How can a small protein grip a surface that mixes an exposed strand edge, aromatic rings and positive charges? The backbone offers hydrogen bonds, the rings offer nonpolar surface, and the charges are costly to pull out of water. This is the problem that a Planctomycetota ferredoxin poses to a 66-residue minibinder.

Target: MNDQLKDLAVSLKIGQYHRHIFLCIGPDCCSQDQGAQAWKKLKDELKARNLSLATGPSACYRSKVQCLRICKGGPILVVYPEGYWYGGMTQDRIERFIDQQILAGKPIEEWIFARNPLQLPSDPD

Starting binder: MDDDEDTIIVIVDAEGLTPEQKAHVAEWVFEIMKEIVEALGNERIKKIKVYFEDDDDSQEVELPLG

Predicted structure:
């Protein structure tokens, strides 16, 4: 019984989500130069802090998105599973985002324009 | 050409990932992007294409609606 539940949890990826940053790099939400600069900065600063490791609880995956269909206010940065959607994420904002949101667990409220956390099943009583 | 208006393109930084890890990450990206597409509420989005930045071979994932 317990082994079957462990197998199901692995199949459903329960407990396997790592933090993932998605960065919309334009061209609609921002210029391609702004997007490329933010993306390079994101990768560099995550690596400098040992957050780009492929395993471990501090692993922080990152992807660029060529268009989220949000046509202004970019670069747009979304972090999951927390579901914080950040606007205006130019290269100069990346270090504070990593230090405060990723490392300290404190969202930067003045930069967030939307929230959509992943829904997890509630524990039944 | 031409990614259609119905497609979101995601390019994953694959630095240091093994092929097994890339497959695992691609599954995660698909699941997260479904949540993002649902939150966007844009019914025109039908597909998610996932590529790895340092790889000529890419995985394509279609997000079925319905």
């Amino acid at each position: 019984m317990n082994d079957q539940l462990k197998d199901l949890a692995v199949s459903l990826k329960i407990g396997q989500y790592h933090r993932h940053i998605f960065l919309c790099i334009g061209p609609d939400c921002c210029s391609q130069d702004q997007g490329a600069q933010a993306w390079k900065k994101l990768k560099d600063e995550l690596k400098a802090r040992n957050l780009s490791l492929a395993t471990g609880p501090s692993a922080c995956y990152r992807s660029k998105v060529q268009c989220l269909r949000i046509c202004k206010g970019g670069p747009i940065l979304v972090v999951y599973p927390e579901g914080y959607w950040y606007g205006g994420m130019t290269q100069d904002r990346i270090e504070r985002f990593i230090d405060q949101q990723i490392l300290a667990g404190k969202p930067i409220e003045e930069w967030i324009f939307a929230r959509n956390p992943l829904q997890l099943p509630s524990d039944p009583d | 050409m031409d990614d259609d208006e119905d497609t979101i393109i995601v390019i994953v930084d694959a630095e240091g990932l093994t092929p097994e890890q890339k497959a695992h990450v691609a599954e995660w990206v698909f699941e997260i992007m479904k949540e993002i597409v649902e939150a966007l509420g844009n019914e025109r989005i039908k597909k998610i294409k996932v590529y790895f930045e340092d790889d000529d071979d890419s995985q394509e994932v279609e997000l079925p609606l319905g």

All structures and outcomes here are computed predictions, not measurements. Each mutant carries edits to the best binder so far, called the parent, and replaces it only by outranking it.

## Mutant 1

Q: What does M1G+D4P+E35H+L40Q do to the starting binder?

A: It is predicted to strengthen binding and becomes the parent. On the binder's helix, E35 touched only target L118, whereas H35 also meets Y80 and hydrogen-bonds to N116 and the P117 backbone. Binder Q40 trades nonpolar contact with target I70 and W85 for a hydrogen bond to the L68 backbone. Binder P4 adds a backbone bond to target R69, while G1 stays free. The new polar pairings plausibly share the credit.

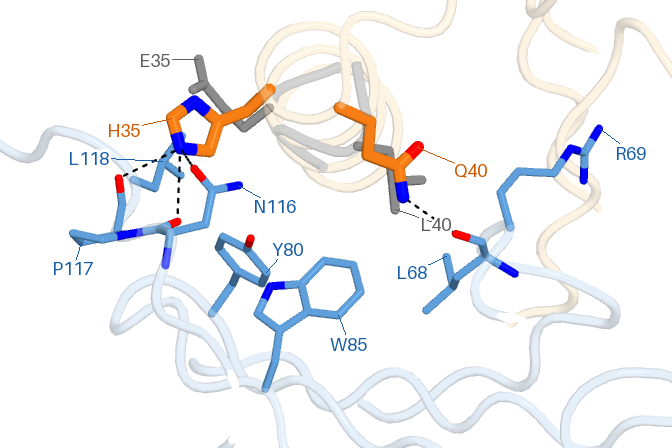
E35H+L40Q near target L68, N116 and P117, with old side chains gray, new ones orange and target residues blue. Each close-up shows one of several predicted models, with close polar atoms joined by dashes; the text goes by what most predictions agree on, which may be fewer bonds.

## Mutant 2

Q: How does P4Y+E15L+W28Y+I32Y fare?

A: It is expected to hurt. Binder L15 forfeits a salt bridge to target K47, and position 28 moves from target Y17 to S11 and L12. Binder Y32 adds contact with target H20 and L118, but nearby H35 loses its hydrogen bonds to target N116. The larger ring may disturb its helical neighbor.

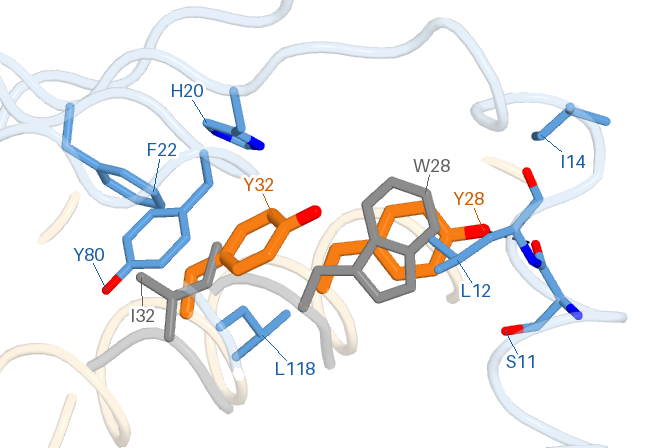
W28Y+I32Y with target S11, L12, H20, F22 and Y80.

## Mutant 3

Q: What follows from T7E+W28H+I32W+H35F?

A: It is predicted to be severely damaging, and the binder cannot be placed reliably, so contacts offer no explanation. Phenylalanine lacks histidine's hydrogen-bonding nitrogens, and tryptophan might crowd target F22 and Y80, but both reasons are conjecture.

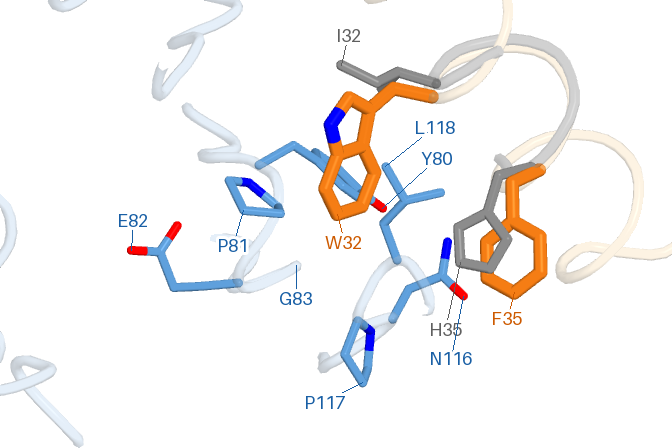
H35F+I32W laid onto the parent's pose, near target Y80, N116 and L118.

## Mutant 4

Q: What is the effect of I11T+D13N+E15A+I36Y?

A: Predicted binding weakens greatly. On the binder's first strand, N13 keeps its backbone pairing with target R62 but loses the salt bridge, along with contact to W39 and K43. Binder A15 drops the bridge to target K47. Binder T11 preserves its contacts, and Y36 exchanges target Y80 for L68. Removing acids beside a basic patch is a likely cause.

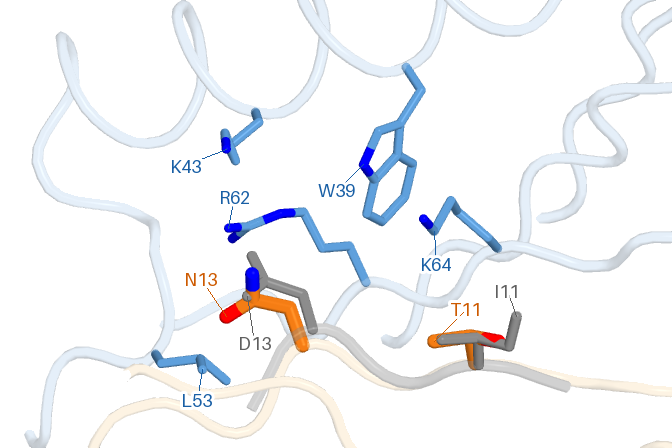
D13N+I11T with target W39, K43, R62 and K64.

## Mutant 5

Q: How does I8R+E27L+W28D+Y51I compare with the parent?

A: It is predicted to be advantageous, and all four edits carry forward. Binder I8 only grazed the target, whereas R8 hydrogen-bonds to the target's C67 backbone and rests against L68. Binder D28 touches target Y17 as tryptophan did, and positions 27 and 51 make no lasting contact. Arginine's reach is an attractive explanation, though it is not tested alone.

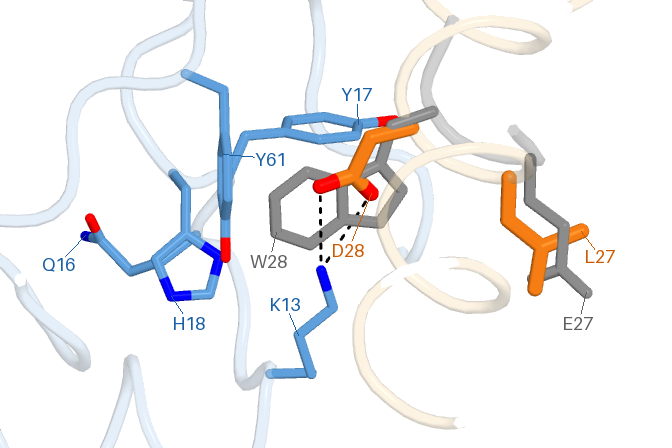
W28D+E27L near target K13, Y17 and H18.

## Mutant 6

Q: Does V10F+L17I help or hurt?

A: It is expected to hurt. Binder F10 keeps valine's partners, target F22 and V65, and extends to S63 and L68, while binder I17 settles against target Y61. However, binder R8 loses target L68 and binder M33 loses target F22, suggesting that the ring displaces its neighbors.

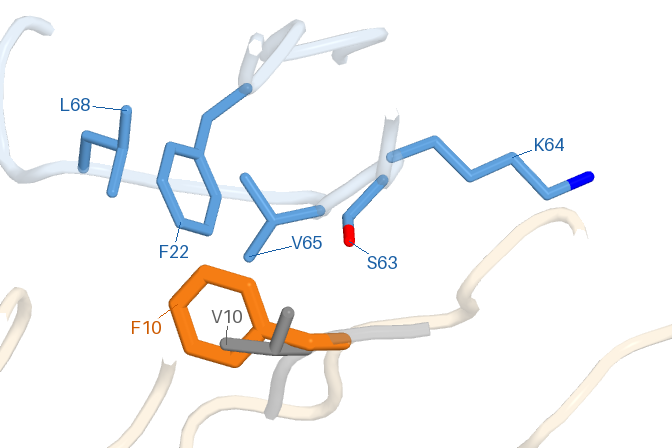
V10F among target F22, S63, V65 and L68.

## Mutant 7

Q: What happens with R8I+D28T+H35D+N42D?

A: It is predicted to weaken binding. Binder D35 retains target N116 and L118 but loses Y80 and P117. Binder I8 gives up the hydrogen bond to target C67, and D42 the one to target R69, while T28 still meets target Y17. Undoing earlier gains at 8 and 35 probably contributes.

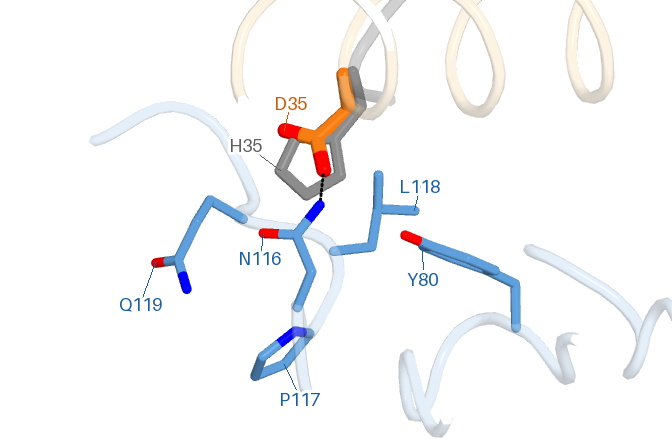
H35D beside target Y80, N116, P117 and L118.

## Mutant 8

Q: Where does Q21L+I32Y+N42W+R44W leave the design?

A: It is predicted to be damaging. Both loop tryptophans lean on target R69, but the hydrogen bond from binder N42 disappears, and L21 only skims the target. Binder Y32 again reaches target H20 and L118, and binder H35 again loses its bond to the target's N116 backbone, which adds to the suspicion of crowding.

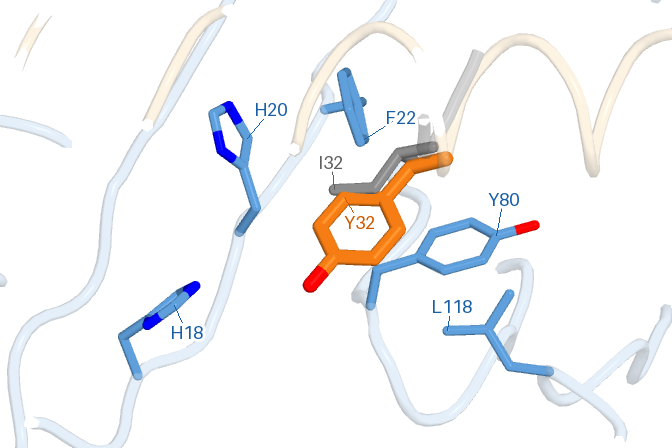
I32Y with target H20, F22, Y80 and L118.

## Mutant 9

Q: What does N42D+F52L do?

A: It is expected to help, and this mutant becomes the parent. In the binder's loop, D42 turns a hydrogen bond with target R69 into a salt bridge. Position 52, on the second strand, has no steady target contact before or after, so charge pairing is the likelier cause. The same aspartate made no bridge in mutant 7, so its value seems to depend on context.

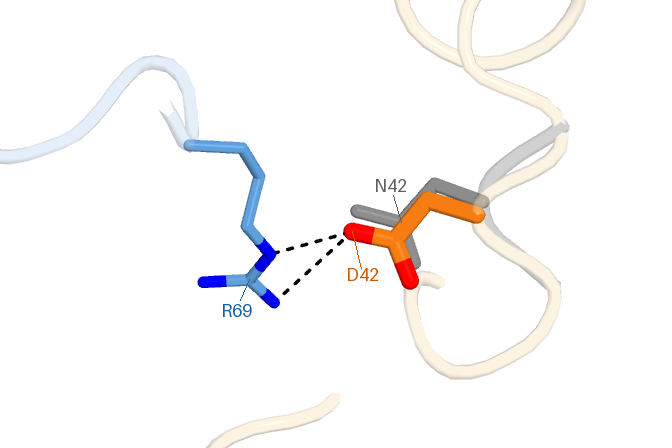
N42D beside target R69.

## Mutant 10

Q: How does V10I+M33Q+A39R+D42K fare?

A: Modelled binding weakens. Binder K42 loses the salt bridge to target R69, whose charge should repel it. Binder I10 and Q33 keep the old contacts, including target F22, and a new hydrogen bond from binder R39 to target N116 does not rescue the combination.

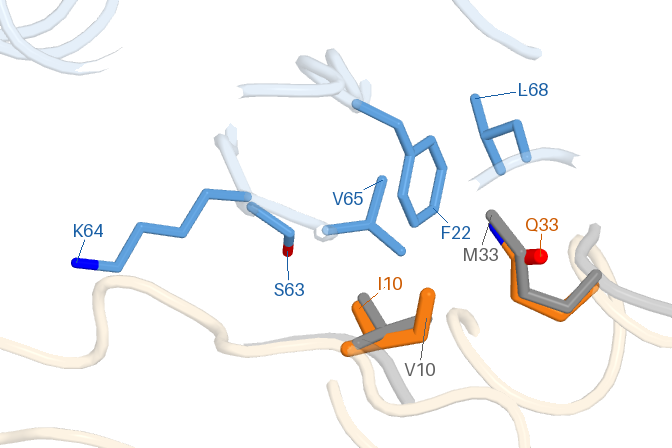
V10I+M33Q near target F22 and V65.

## Mutant 11

Q: What is the effect of L17M+H24N?

A: It is predicted to be tolerated, with little change, and the parent stays. Binder M17 keeps target Y61 but releases A54, and N24 loses a faint touch on target K13. These contacts appear to matter little.

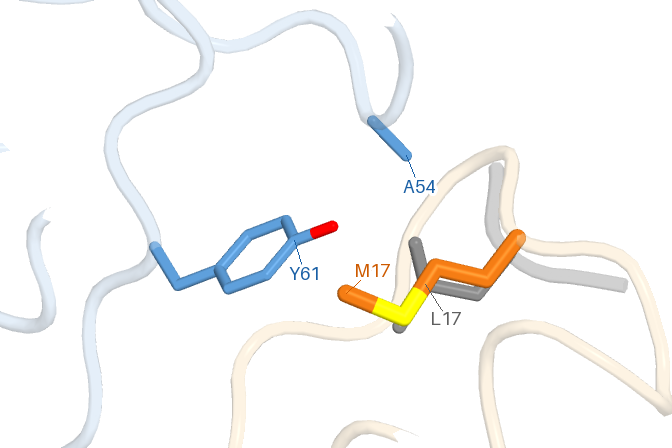
L17M with target A54 and Y61.

## Mutant 12

Q: What follows from I11L+D13E+Q40L+E53D?

A: It is expected to hurt badly. Binder E13 still bridges to target R62 but no longer meets W39, and binder L40 swaps its hydrogen bond to target L68 for nonpolar contacts. Binder L11 holds target K64, while D53 loses slight contact with it. Together with mutant 4, this suggests that position 13 needs aspartate's length as well as its charge.

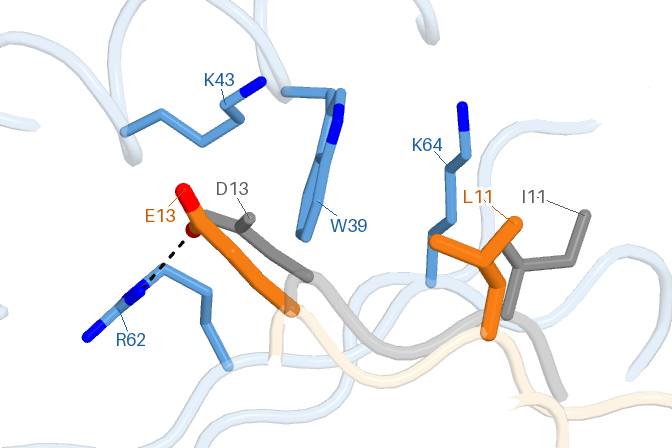
D13E+I11L beside target W39, K43, R62 and K64.

## Mutant 13

Q: Does V25R+D28Y+Q40N+R44Q help or hurt?

A: It is predicted to be damaging. Binder R25 gains hydrogen bonds to target A54 and Y61, and Y28 bonds to target H18. Binder N40 still bonds to target L68, and Q44 removes a positive charge near target R69. These changes explain the result poorly, though binder H35 loosens its hold on target N116 and P117, and binder R8 leaves target L68.

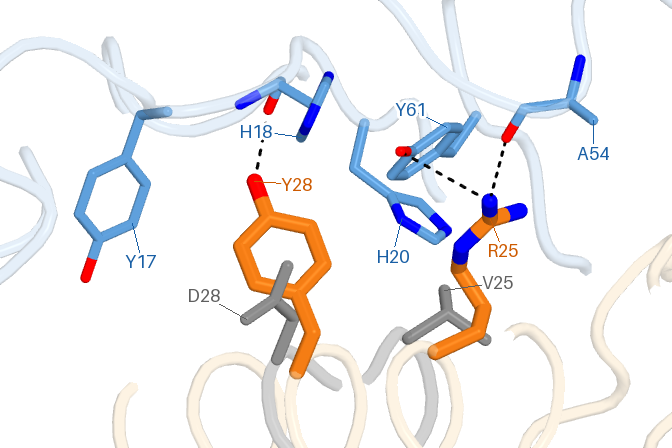
D28Y+V25R with target Y17, H18, A54 and Y61.

## Mutant 14

Q: How does I11A+A39K+D42K+E53R compare with the parent?

A: It is predicted to weaken binding. Binder A11 keeps its backbone pairing with target K64, R53 drifts from that lysine, and binder K39 meets target N116. As in mutant 10, binder K42 abandons target R69. Added positive charge probably suits this basic surface poorly.

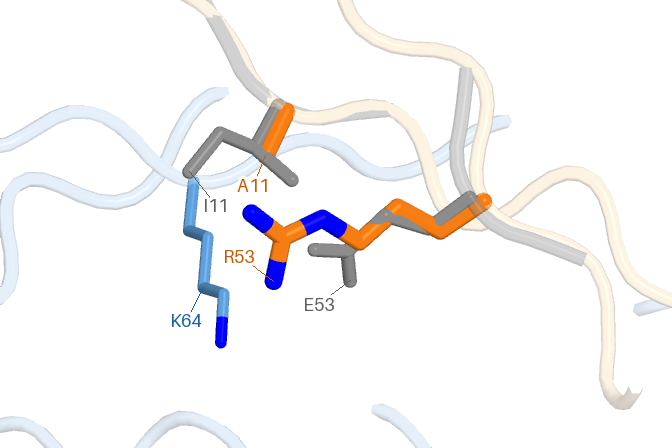
I11A+E53R near target K64.

## Mutant 15

Q: What happens with V10M+L17A+E31R+A39L?

A: Predicted binding is about the same, so the edits are not kept. Binder M10 preserves contact with target F22 and V65, perhaps because it is flexible. Binder A17 shifts from target A54 and Y61 to L53, binder L39 meets target N116, and R31 stays marginal. Gains and losses may cancel.

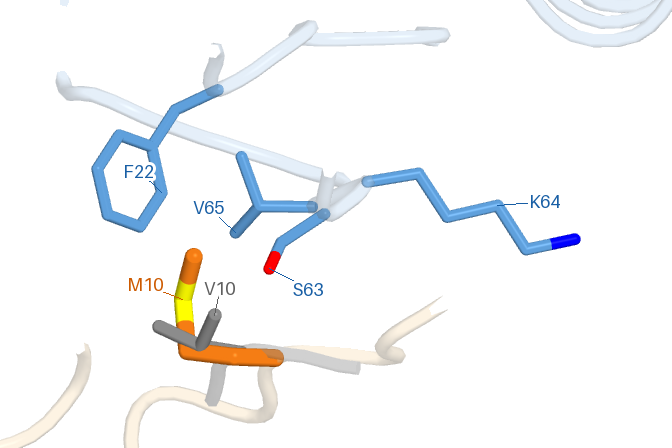
V10M beside target F22 and V65.

## Mutant 16

Q: What does V12P+D42N do?

A: It is predicted to be severely damaging, and no trustworthy bound arrangement emerges. Binder V12 barely met the target, but it lies between I11 and D13, whose backbones pair with target K64 and R62. Proline lacks an amide hydrogen and restricts the backbone, so it may distort this strand. Binder N42 also lacks the charge that paired with target R69.

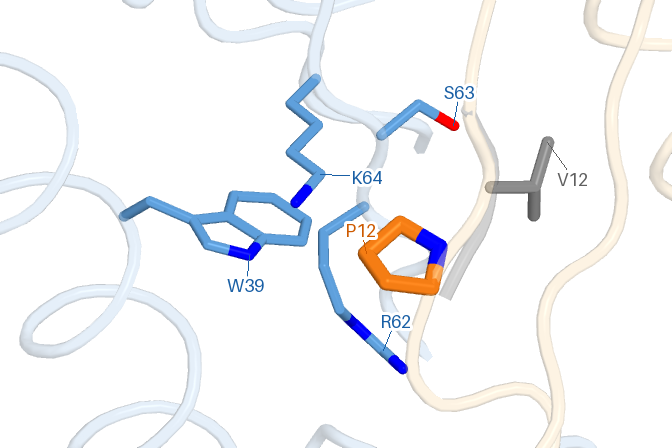
V12P laid onto the parent's pose, near target R62, S63 and K64.

## Mutant 17

Q: How does R8M+I9L+V10L+R44Q fare?

A: It is expected to hurt. Binder M8 loses arginine's contact with target L68, L9 remains peripheral, and L10 still meets target F22 and V65. Binder Q44 removes a like charge near target R69 without saving the mutant. Losing R8 or reshaping the strand's side chains may be responsible, but the contacts do not settle it.

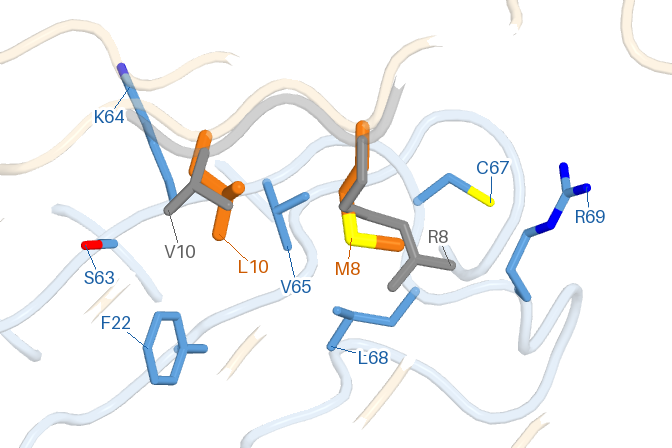
V10L+R8M with target F22, V65, C67 and L68.

## The final design

Mutant 9 is the overall best and is predicted to bind far better than the start, with a confidently modelled interface. It carries M1G+D4P+I8R+E27L+W28D+E35H+L40Q+N42D+Y51I+F52L.

Final binder: GDDPEDTRIVIVDAEGLTPEQKAHVALDVFEIMKHIVEAQGDERIKKIKVILEDDDDSQEVELPLG

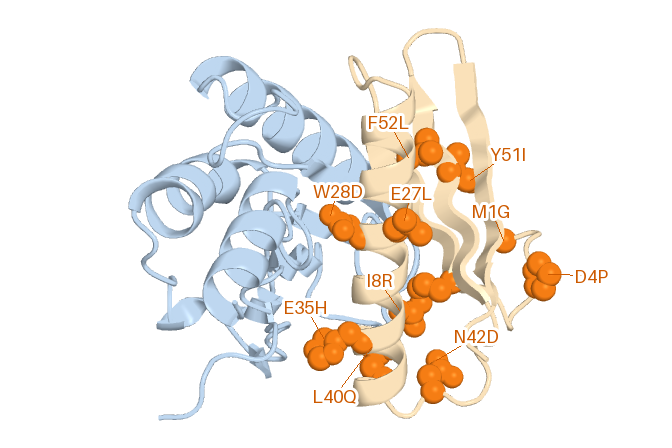
The final complex, with the target pale blue, the binder pale orange and side chains that differ from the start as orange spheres.

## What this target wants

Because edits came in groups, preferences at single positions are inferences. The predictions favor a binder strand whose positions 11 and 13 pair with the backbone of target K64 and R62, with aspartate at 13 for the salt bridge and arginine at 8 beside target L68. Over target F22, Y80 and W85, they favor moderate nonpolar side chains such as binder V10, V29, I32, M33 and I36.

Around that core, they favor specific polar partners: histidine at 35 for target N116 and P117, glutamine at 40 for the target's L68 backbone, and aspartate at 42 for target R69. Binder positions 17 and 24 appear permissive. The predictions argue against aromatic bulk at 10 or 32, proline at 12, replacing aspartate at 13, and lysine at 42.